# Designing a nanobody against a DUF3291 protein

Our target is a DUF3291 domain-containing protein from Chloroflexota.

Target sequence: MVQSVELYEPKPRIHVVTFFSLKRFTQTLAFMGLNMKIYKFARLQPGYYAGGIRGKWWNKQFYTYTVWEDRDAMLAFVNSEPHKKAIHRIMEFAGTGSCFSEFVSDSPPDWEVAETQLLKPTKYFVPSGIGDRRYR

Starting nanobody, numbered sequentially along the chain: QVQLQESGGGLVQAGGSLRLSCAASGSLFSYDSVGWYRQAPGKQRELVAAIDSDGDLYYANSVKGRFTISRDNAANTVYLQMNSLKPEDTAVYYCNVQRQVAEFRYAPYWGQGTQVTVSS

Here is the predicted structure of the unmutated complex.
């Protein structure tokens, strides 16, 4: 299993993990295409440092992890017109529990850390009623 | 490592054209993302144009229709054709290559920049 890499400079950076639970399984291909397009655009932004995409497509669950050199870089991406347009479209797919978490870390991205951070999300796109106990 | 050298900058009158070139000292892989960025004094560096790993093109709205990015993988060179130049295009232009070096890490390689000055 691939772990952190030797080219990762330890330094406090802004980490953002986004989780989408899709409304319907039939939306999977459309969502994957749009999510990849947004992610590729993020990688082109000044201040993008690292990131990845993870899909549990059999459960309609998708994660996007981005790491930014500082908050100004992250906000410049979030407020960009391509991101605003893409978010508008992607919210059509967002099911219950879709959310994101923003946190500071000096460590490489780690999907187990991502799942832990999403237990206390910064914001829900679609609130989940009584919390489901997501397991490791 | 990839070292990048920009050329083709200079002084030009508004309405004129320039062609920027970016020569890579190492091989450019087809899956590398390549792009041009610019920075005017007192402003943040901004994306001007890019070709991503799938060959999809991106342009800033302010340059769309006037600038064209292209790449020649055999020559390890990236180009930016700039037409109908305006004074607001004045900036230092930087070439960038983004290469995936690990699962979560993309290494950016930057050139030193070339000045483009558009006089009215």
């Amino acid at each position: 299993m691939v772990q952190s890499v030797e080219l990762y400079e330890p330094k406090p950076r802004i980490h953002v993990v986004t989780f989408f639970s899709l409304k319907r399984f039939t939306q999977t291909l459309a969502f994957m295409g749009l999510n990849m397009k947004i992610y590729k655009f993020a990688r082109l932004q000044p201040g993008y440092y690292a990131g990845g995409i993870r899909g549990k497509w059999w459960n309609k669950q998708f994660y996007t992890y981005t790491v930014w050199e500082d908050r100004d870089a992250m906000l410049a991406f979030v407020n960009s017109e391509p991101h605003k347009k893409a978010i508008h479209r992607i919210m059509e797919f967002a099911g219950t529990g879709s959310c994101f978490s923003e946190f500071v870390s000096d460590s490489p991205p780690d999907w187990e850390v991502a799942e832990t951070q999403l237990l206390k999300p910064t914001k829900y796109f679609v609130p989940s009623g009584i919390g489901d106990r997501r397991y490791r | 490592q990839v070292q990048l050298q920009e050329s083709g900058g200079g002084l030009v009158q508004a309405g004129g054209s320039l062609r920027l070139s970016c020569a890579a000292s190492g091989s450019l892989f087809s899956y590398d993302s390549v792009g041009w960025y610019r920075q005017a004094p007192g402003k943040q560096r901004e994306l001007v144009a890019a070709i991503d790993s799938d060959g999809d093109l991106y342009y800033a709205n302010s340059v769309k229709g006037r600038f064209t990015i292209s790449r020649d993988n055999a020559a390890n060179t990236v180009y930016l054709q700039m037409n109908s130049l305006k004074p607001e295009d004045t900036a230092v232009y930087y070439c960038n290559v983004q290469r995936q070096v690990a699962e979560f890490r993309y290494a950016p390689y930057w050139g030193q920049g070339t000045q483009v000055t558009v006089s009215s």

Every structure and outcome here is a computational prediction, untested by experiment.

## 1. Ser33Ala and Tyr58His

We begin with Ser33Ala in the binder's CDR1 and Tyr58His in CDR2, a pair predicted to be damaging. Beforehand, Ser33 grazes target Leu44, and Tyr58 rests against target Phe41 and Leu44. Afterwards the binder cannot be placed reliably, so we can only suspect that a smaller, more polar ring suits this hydrophobic patch poorly. The starting design remains our incumbent, the best so far.

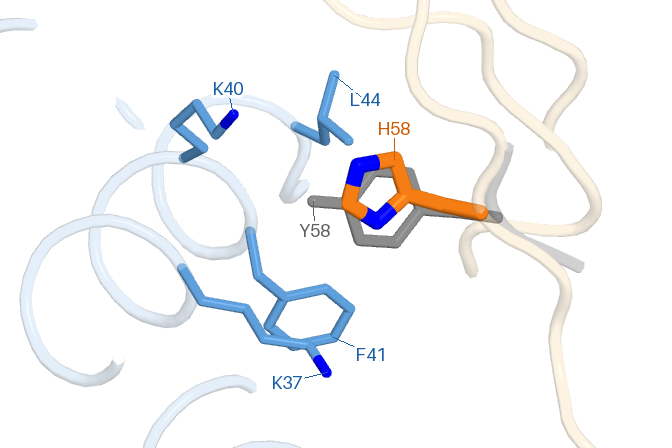
Tyr58His near target Lys37, Lys40, Phe41 and Leu44, with the old side chain gray, the new one orange and target residues blue. The close-ups each come from a single predicted structure, whose polar contacts are dashed; only those that persist from model to model count as bonds in the text.

## 2. Asp32Gly and Ser33Leu

Asp32Gly and Ser33Leu, both in CDR1, are predicted to be advantageous. Position 32 has no lasting contact before or after, but Leu33 reaches beyond the serine to lie against Lys40, Arg43 and Leu44 on a target helix. That added nonpolar contact is the likely benefit, though we cannot separate the substitutions. Both go forward.

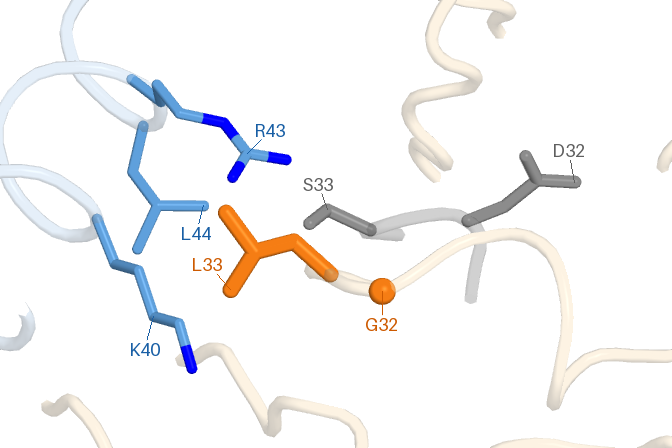
Ser33Leu and Asp32Gly, with target Lys40, Arg43 and Leu44.

## 3. Arg99Glu and Pro108Arg

In CDR3 we try Arg99Glu with Pro108Arg, and the prediction is advantageous. Neither residue at 99 engages the target, and Arg108 only brushes target Tyr48 and Tyr49, where proline made no steady contact. These contacts hardly explain the gain, but we have a new incumbent.

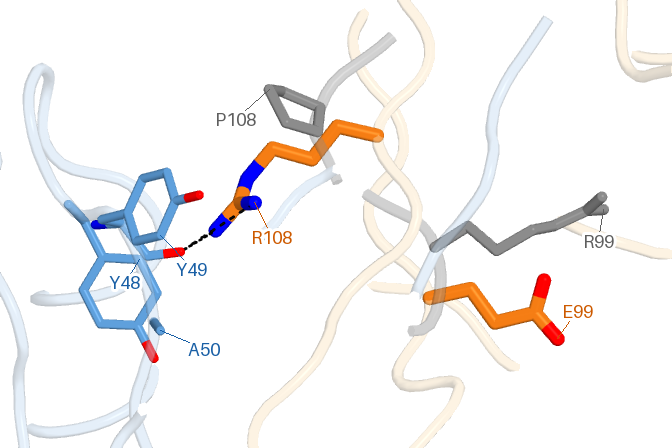
Pro108Arg and Arg99Glu, with target Tyr48, Tyr49 and Ala50.

## 4. Gly32Asp and Tyr58Trp

Gly32Asp restores the original aspartate while Tyr58Trp enlarges a ring, and together they are predicted to be advantageous. Unlike glycine, Asp32 now forms a salt bridge with target Arg43. Trp58 covers target Lys37, Phe41 and Leu44, as the incumbent's tyrosine does, and adds Lys40, which loses its salt bridge to binder Asp54. Either the new charge pair or the broader ring could be helping, and we keep both.

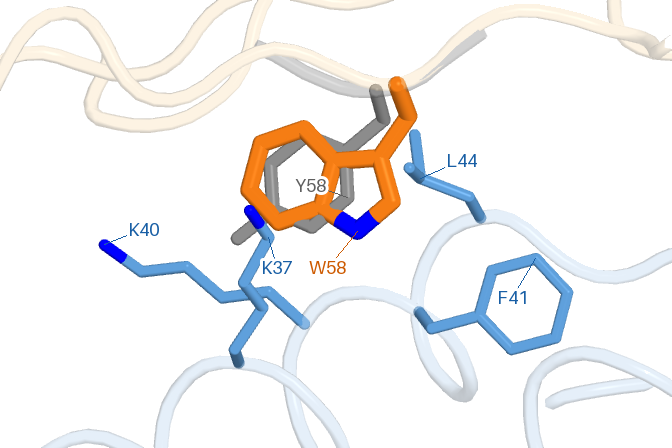
Tyr58Trp beside target Lys37, Lys40, Phe41 and Leu44.

## 5. Tyr106Thr and Arg108Ala

Shortening CDR3 side chains with Tyr106Thr and Arg108Ala is predicted to be tolerated, with no real change. Tyr106 leans on target Tyr39 and Arg43, which threonine only skims. Alanine gives up Arg108's hydrogen bonds to the target backbone at Arg43 and Tyr48. New hydrogen bonds from binder Gln100 to target Tyr39 and Gly51 may compensate. The incumbent stays.

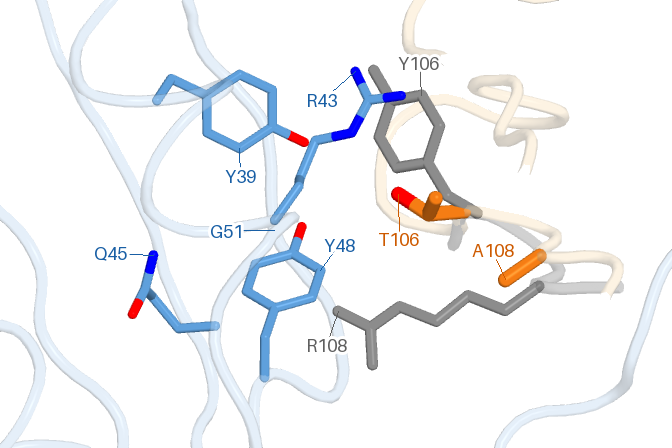
Tyr106Thr and Arg108Ala among target Tyr39, Arg43, Tyr48 and Gly51.

## 6. Leu33Tyr and Tyr109Leu

Next come Leu33Tyr and Tyr109Leu, predicted to be severely damaging. Position 109 touches target Gln3 either way. Tyr33, however, keeps only Leu44 of the leucine's target partners, and binder Trp58 loses target Lys40. We can infer that a rigid ring fits this stretch of helix less well than leucine. We keep neither substitution.

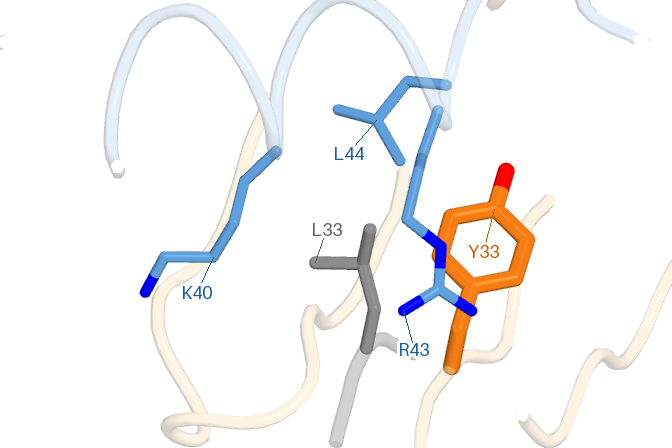
Leu33Tyr facing target Lys40, Arg43 and Leu44.

## 7. Asp56Trp and Ala107Pro

The prediction for Asp56Trp with Ala107Pro is damaging. Position 107 makes no steady contact in either form. In CDR2, Asp56 scarcely reaches target Lys37, whereas Trp56 settles onto Lys37, Lys40 and Leu44. Notice that binder Trp58 loses exactly those partners, so the rings appear to compete. Proline might also constrain CDR3 unfavorably. The incumbent stands.

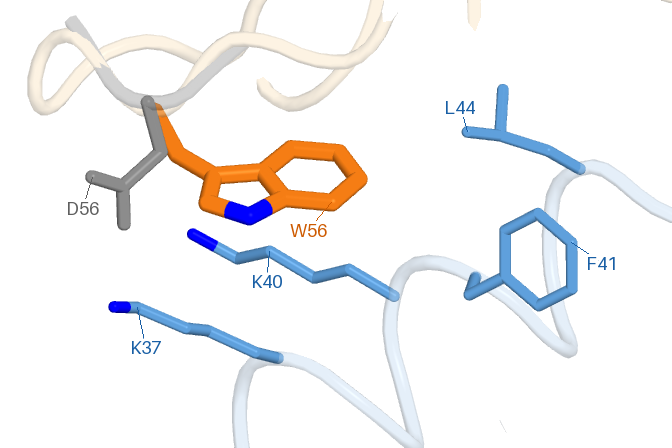
Asp56Trp with target Lys37, Lys40, Phe41 and Leu44.

## 8. Phe104His and Tyr109Trp

Combining Phe104His with Tyr109Trp is predicted to be damaging. Phe104 nestles among target Gly51, Gly52, Tyr65, Pro109, Asp110 and Trp111, its backbone hydrogen-bonded to that of Gly51. Histidine retains only target Pro109 and Trp111, hydrogen-bonding to the latter. Binder Trp109 keeps target Gln3 and adds Ser4, so the poorly filled site at 104 is the likelier cause. We set this design aside.

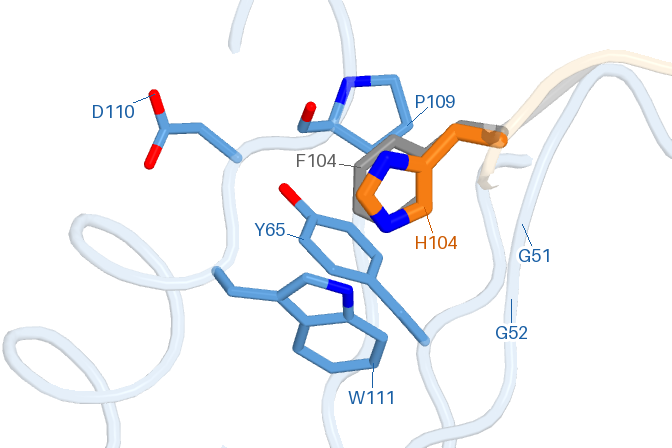
Phe104His among target Gly51, Gly52, Tyr65, Pro109, Asp110 and Trp111.

## 9. Trp58Tyr and Arg108Lys

Trp58Tyr and Arg108Lys are predicted to be tolerated, leaving us level with the incumbent, which we retain. Tyrosine meets the same target helix residues as tryptophan, suggesting that either ring serves. Lys108 loses arginine's hydrogen bonds to the target backbone, while binder Asp54 regains its salt bridge with target Lys40.

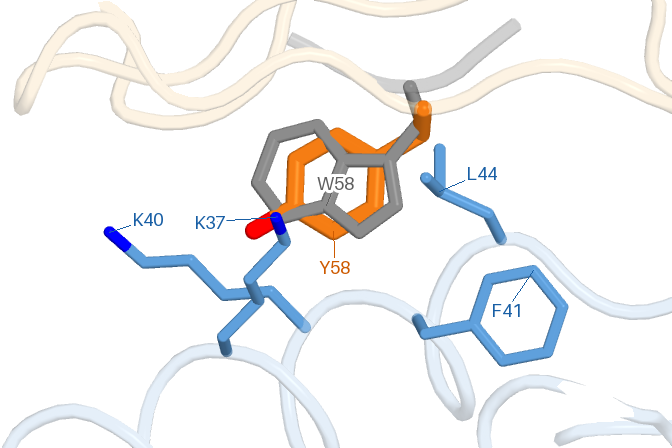
Trp58Tyr against target Lys37, Lys40, Phe41 and Leu44.

## 10. Val101Leu and Phe104Asp

With Val101Leu and Phe104Asp, the predicted effect is damaging. Position 101 shifts from target Val5 to Glu6. Asp104 offers just a hydrogen bond to target Trp111 in place of phenylalanine's broad contact. A short, charged side chain is probably a poor replacement for a nonpolar ring here. The incumbent holds.

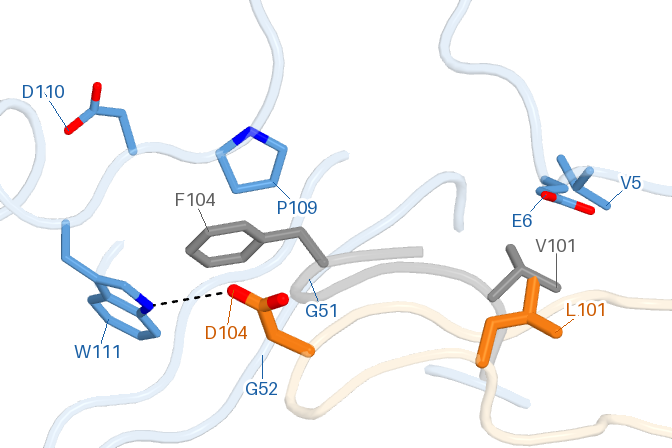
Phe104Asp and Val101Leu, with target Val5, Glu6, Gly51, Pro109 and Trp111.

## 11. Asp54Trp and Arg105Asn

Now take Asp54Trp and Arg105Asn, predicted to be neutral. Position 54 only grazes target Lys40, whatever its size. Arg105 lightly touches target residues 6 to 8, Ala50 and Gly51, and asparagine keeps part of that faint contact. Both side chains seem peripheral, and neither substitution goes forward.

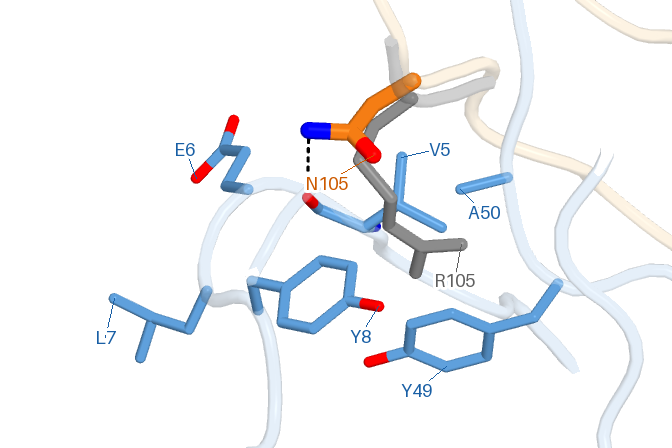
Arg105Asn near target Glu6, Leu7, Tyr8 and Ala50.

## 12. Asp54Glu and Trp58Tyr

Asp54Glu paired with Trp58Tyr is predicted to be tolerated, without gain. Glu54 loses a marginal contact with target Lys40, and Tyr58 again preserves tryptophan's partners on the helix. This hints that design 4 owes more to Asp32 than to Trp58, although no design isolates either. The incumbent is unchanged.

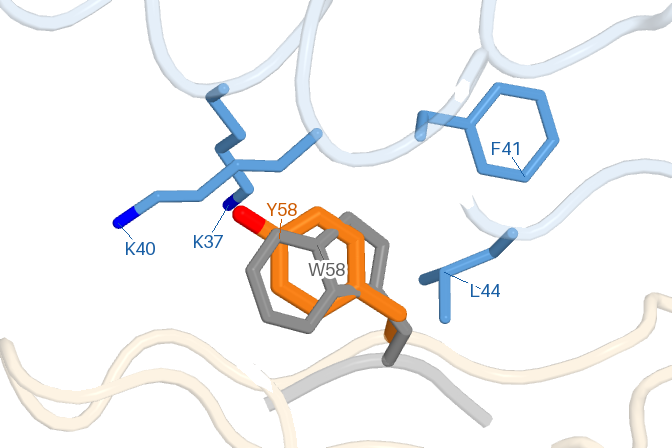
Trp58Tyr alongside target Lys37, Lys40, Phe41 and Leu44.

## 13. Trp58Ser and Tyr106Leu

Trp58Ser and Tyr106Leu come out as damaging in the prediction. Serine leaves just a trace of tryptophan's contact, at target Leu44. Leu106 keeps target Arg43 but loses Tyr39, and binder Phe104 loses its backbone hydrogen bond. Since design 5 tolerates threonine at 106, the missing ring at 58 is our main suspect. We discard both substitutions.

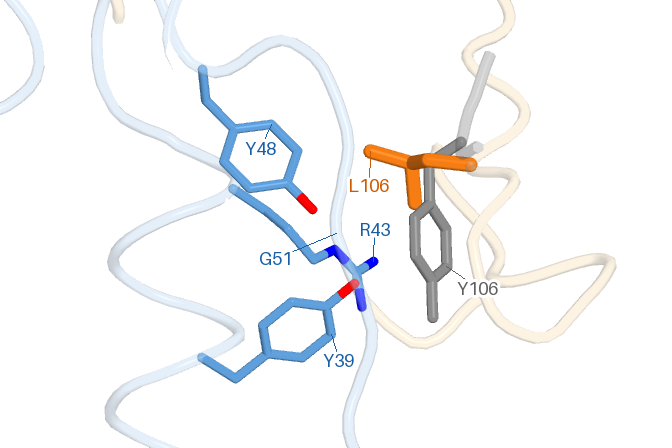
Tyr106Leu with target Tyr39, Arg43, Tyr48 and Gly51.

## 14. Asp52Ser and Arg108Glu

Asp52Ser removes a charge and Arg108Glu reverses one, a combination predicted to be tolerated. Serine loses Asp52's salt bridge to target Lys40, but binder Asp54 picks up that lysine, perhaps as a stand-in. Glu108 forfeits arginine's hydrogen bonds and its contact with target Tyr48, which again look dispensable. With no net change, we keep the incumbent.

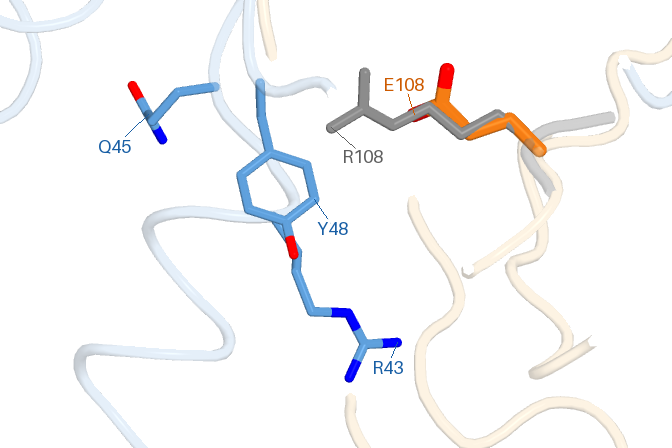
Arg108Glu near target Arg43, Gln45 and Tyr48.

## 15. Asp52Tyr and Trp58Gln

Within CDR2, Asp52Tyr plus Trp58Gln is predicted to be severely damaging. Tyr52 still touches target Lys40 but trades the salt bridge for a hydrogen bond to its backbone. Gln58 retains only target Leu44, and binder Leu33 loses target Lys40 and Arg43. New salt bridges from binder Asp54 and Asp56 to that lysine apparently cannot replace the lost coverage of the helix. The incumbent remains.

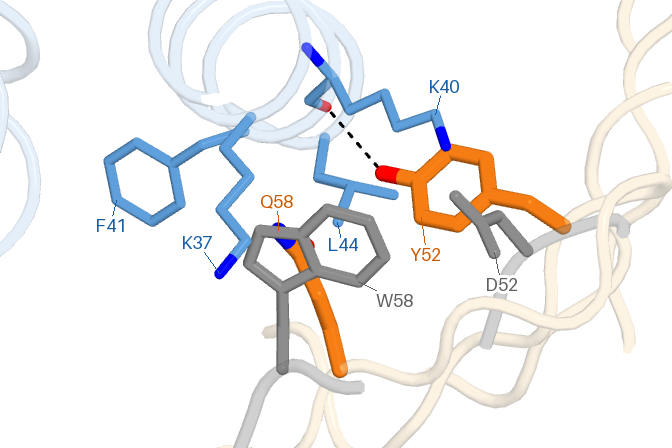
Trp58Gln and Asp52Tyr, with target Lys37, Lys40, Phe41 and Leu44.

## 16. Phe104His and Arg105Val

The neighboring substitutions Phe104His and Arg105Val are predicted to be damaging. Valine reduces arginine's light contacts to target Tyr8 alone. This time histidine keeps the backbone hydrogen bond with target Gly51 and adds one to Pro109, yet loses phenylalanine's close fit against Gly51, Gly52, Tyr65 and Asp110. Hydrogen bonds alone seem insufficient here, and we stay with the incumbent.

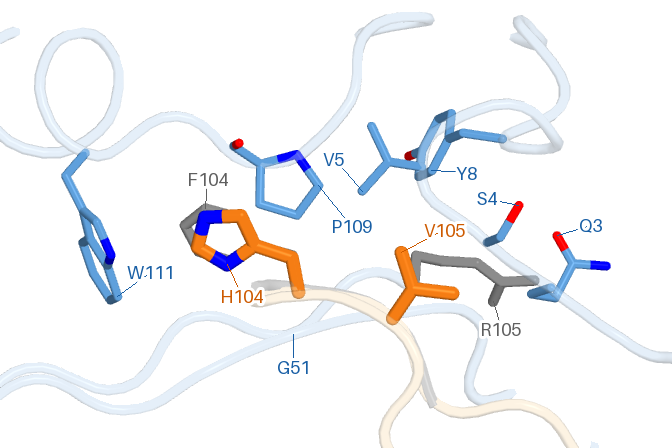
Phe104His and Arg105Val, with target Tyr8, Gly51, Pro109 and Trp111.

## What this target wants

Our best is design 4, with a confidently modelled interface and a large predicted advantage over the start. It carries Ser33Leu, Tyr58Trp, Arg99Glu and Pro108Arg.

Final sequence: QVQLQESGGGLVQAGGSLRLSCAASGSLFSYDLVGWYRQAPGKQRELVAAIDSDGDLWYANSVKGRFTISRDNAANTVYLQMNSLKPEDTAVYYCNVQEQVAEFRYARYWGQGTQVTVSS

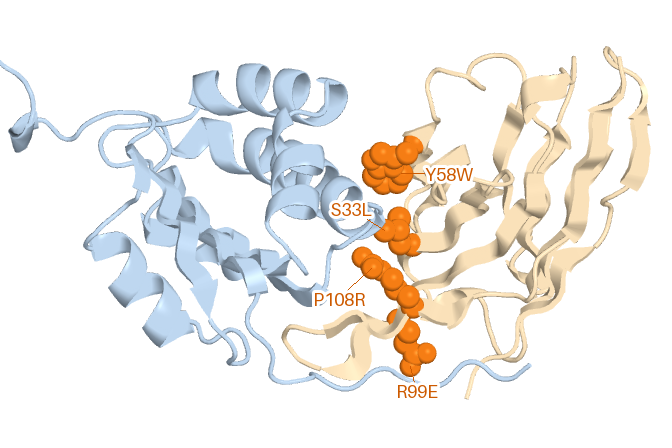
The whole final complex, target pale blue and binder pale orange, with side chains that differ from the start as orange spheres.

The predictions favor a binder that covers two places. At the target helix from Lys37 to Leu44, they favor leucine at binder position 33 and tryptophan or tyrosine at 58, with nearby acidic side chains to meet target Arg43 and Lys40. At the site bordered by target Gly51, Pro109 and Trp111, they favor the nonpolar ring of binder Phe104. Binder positions 54, 106 and 108 appear more permissive.

Because the substitutions come in pairs, these assignments remain inferences. With that caution, the predictions argue against tyrosine at binder position 33, a competing tryptophan at 56, and smaller, more polar replacements for the rings at 58 and 104.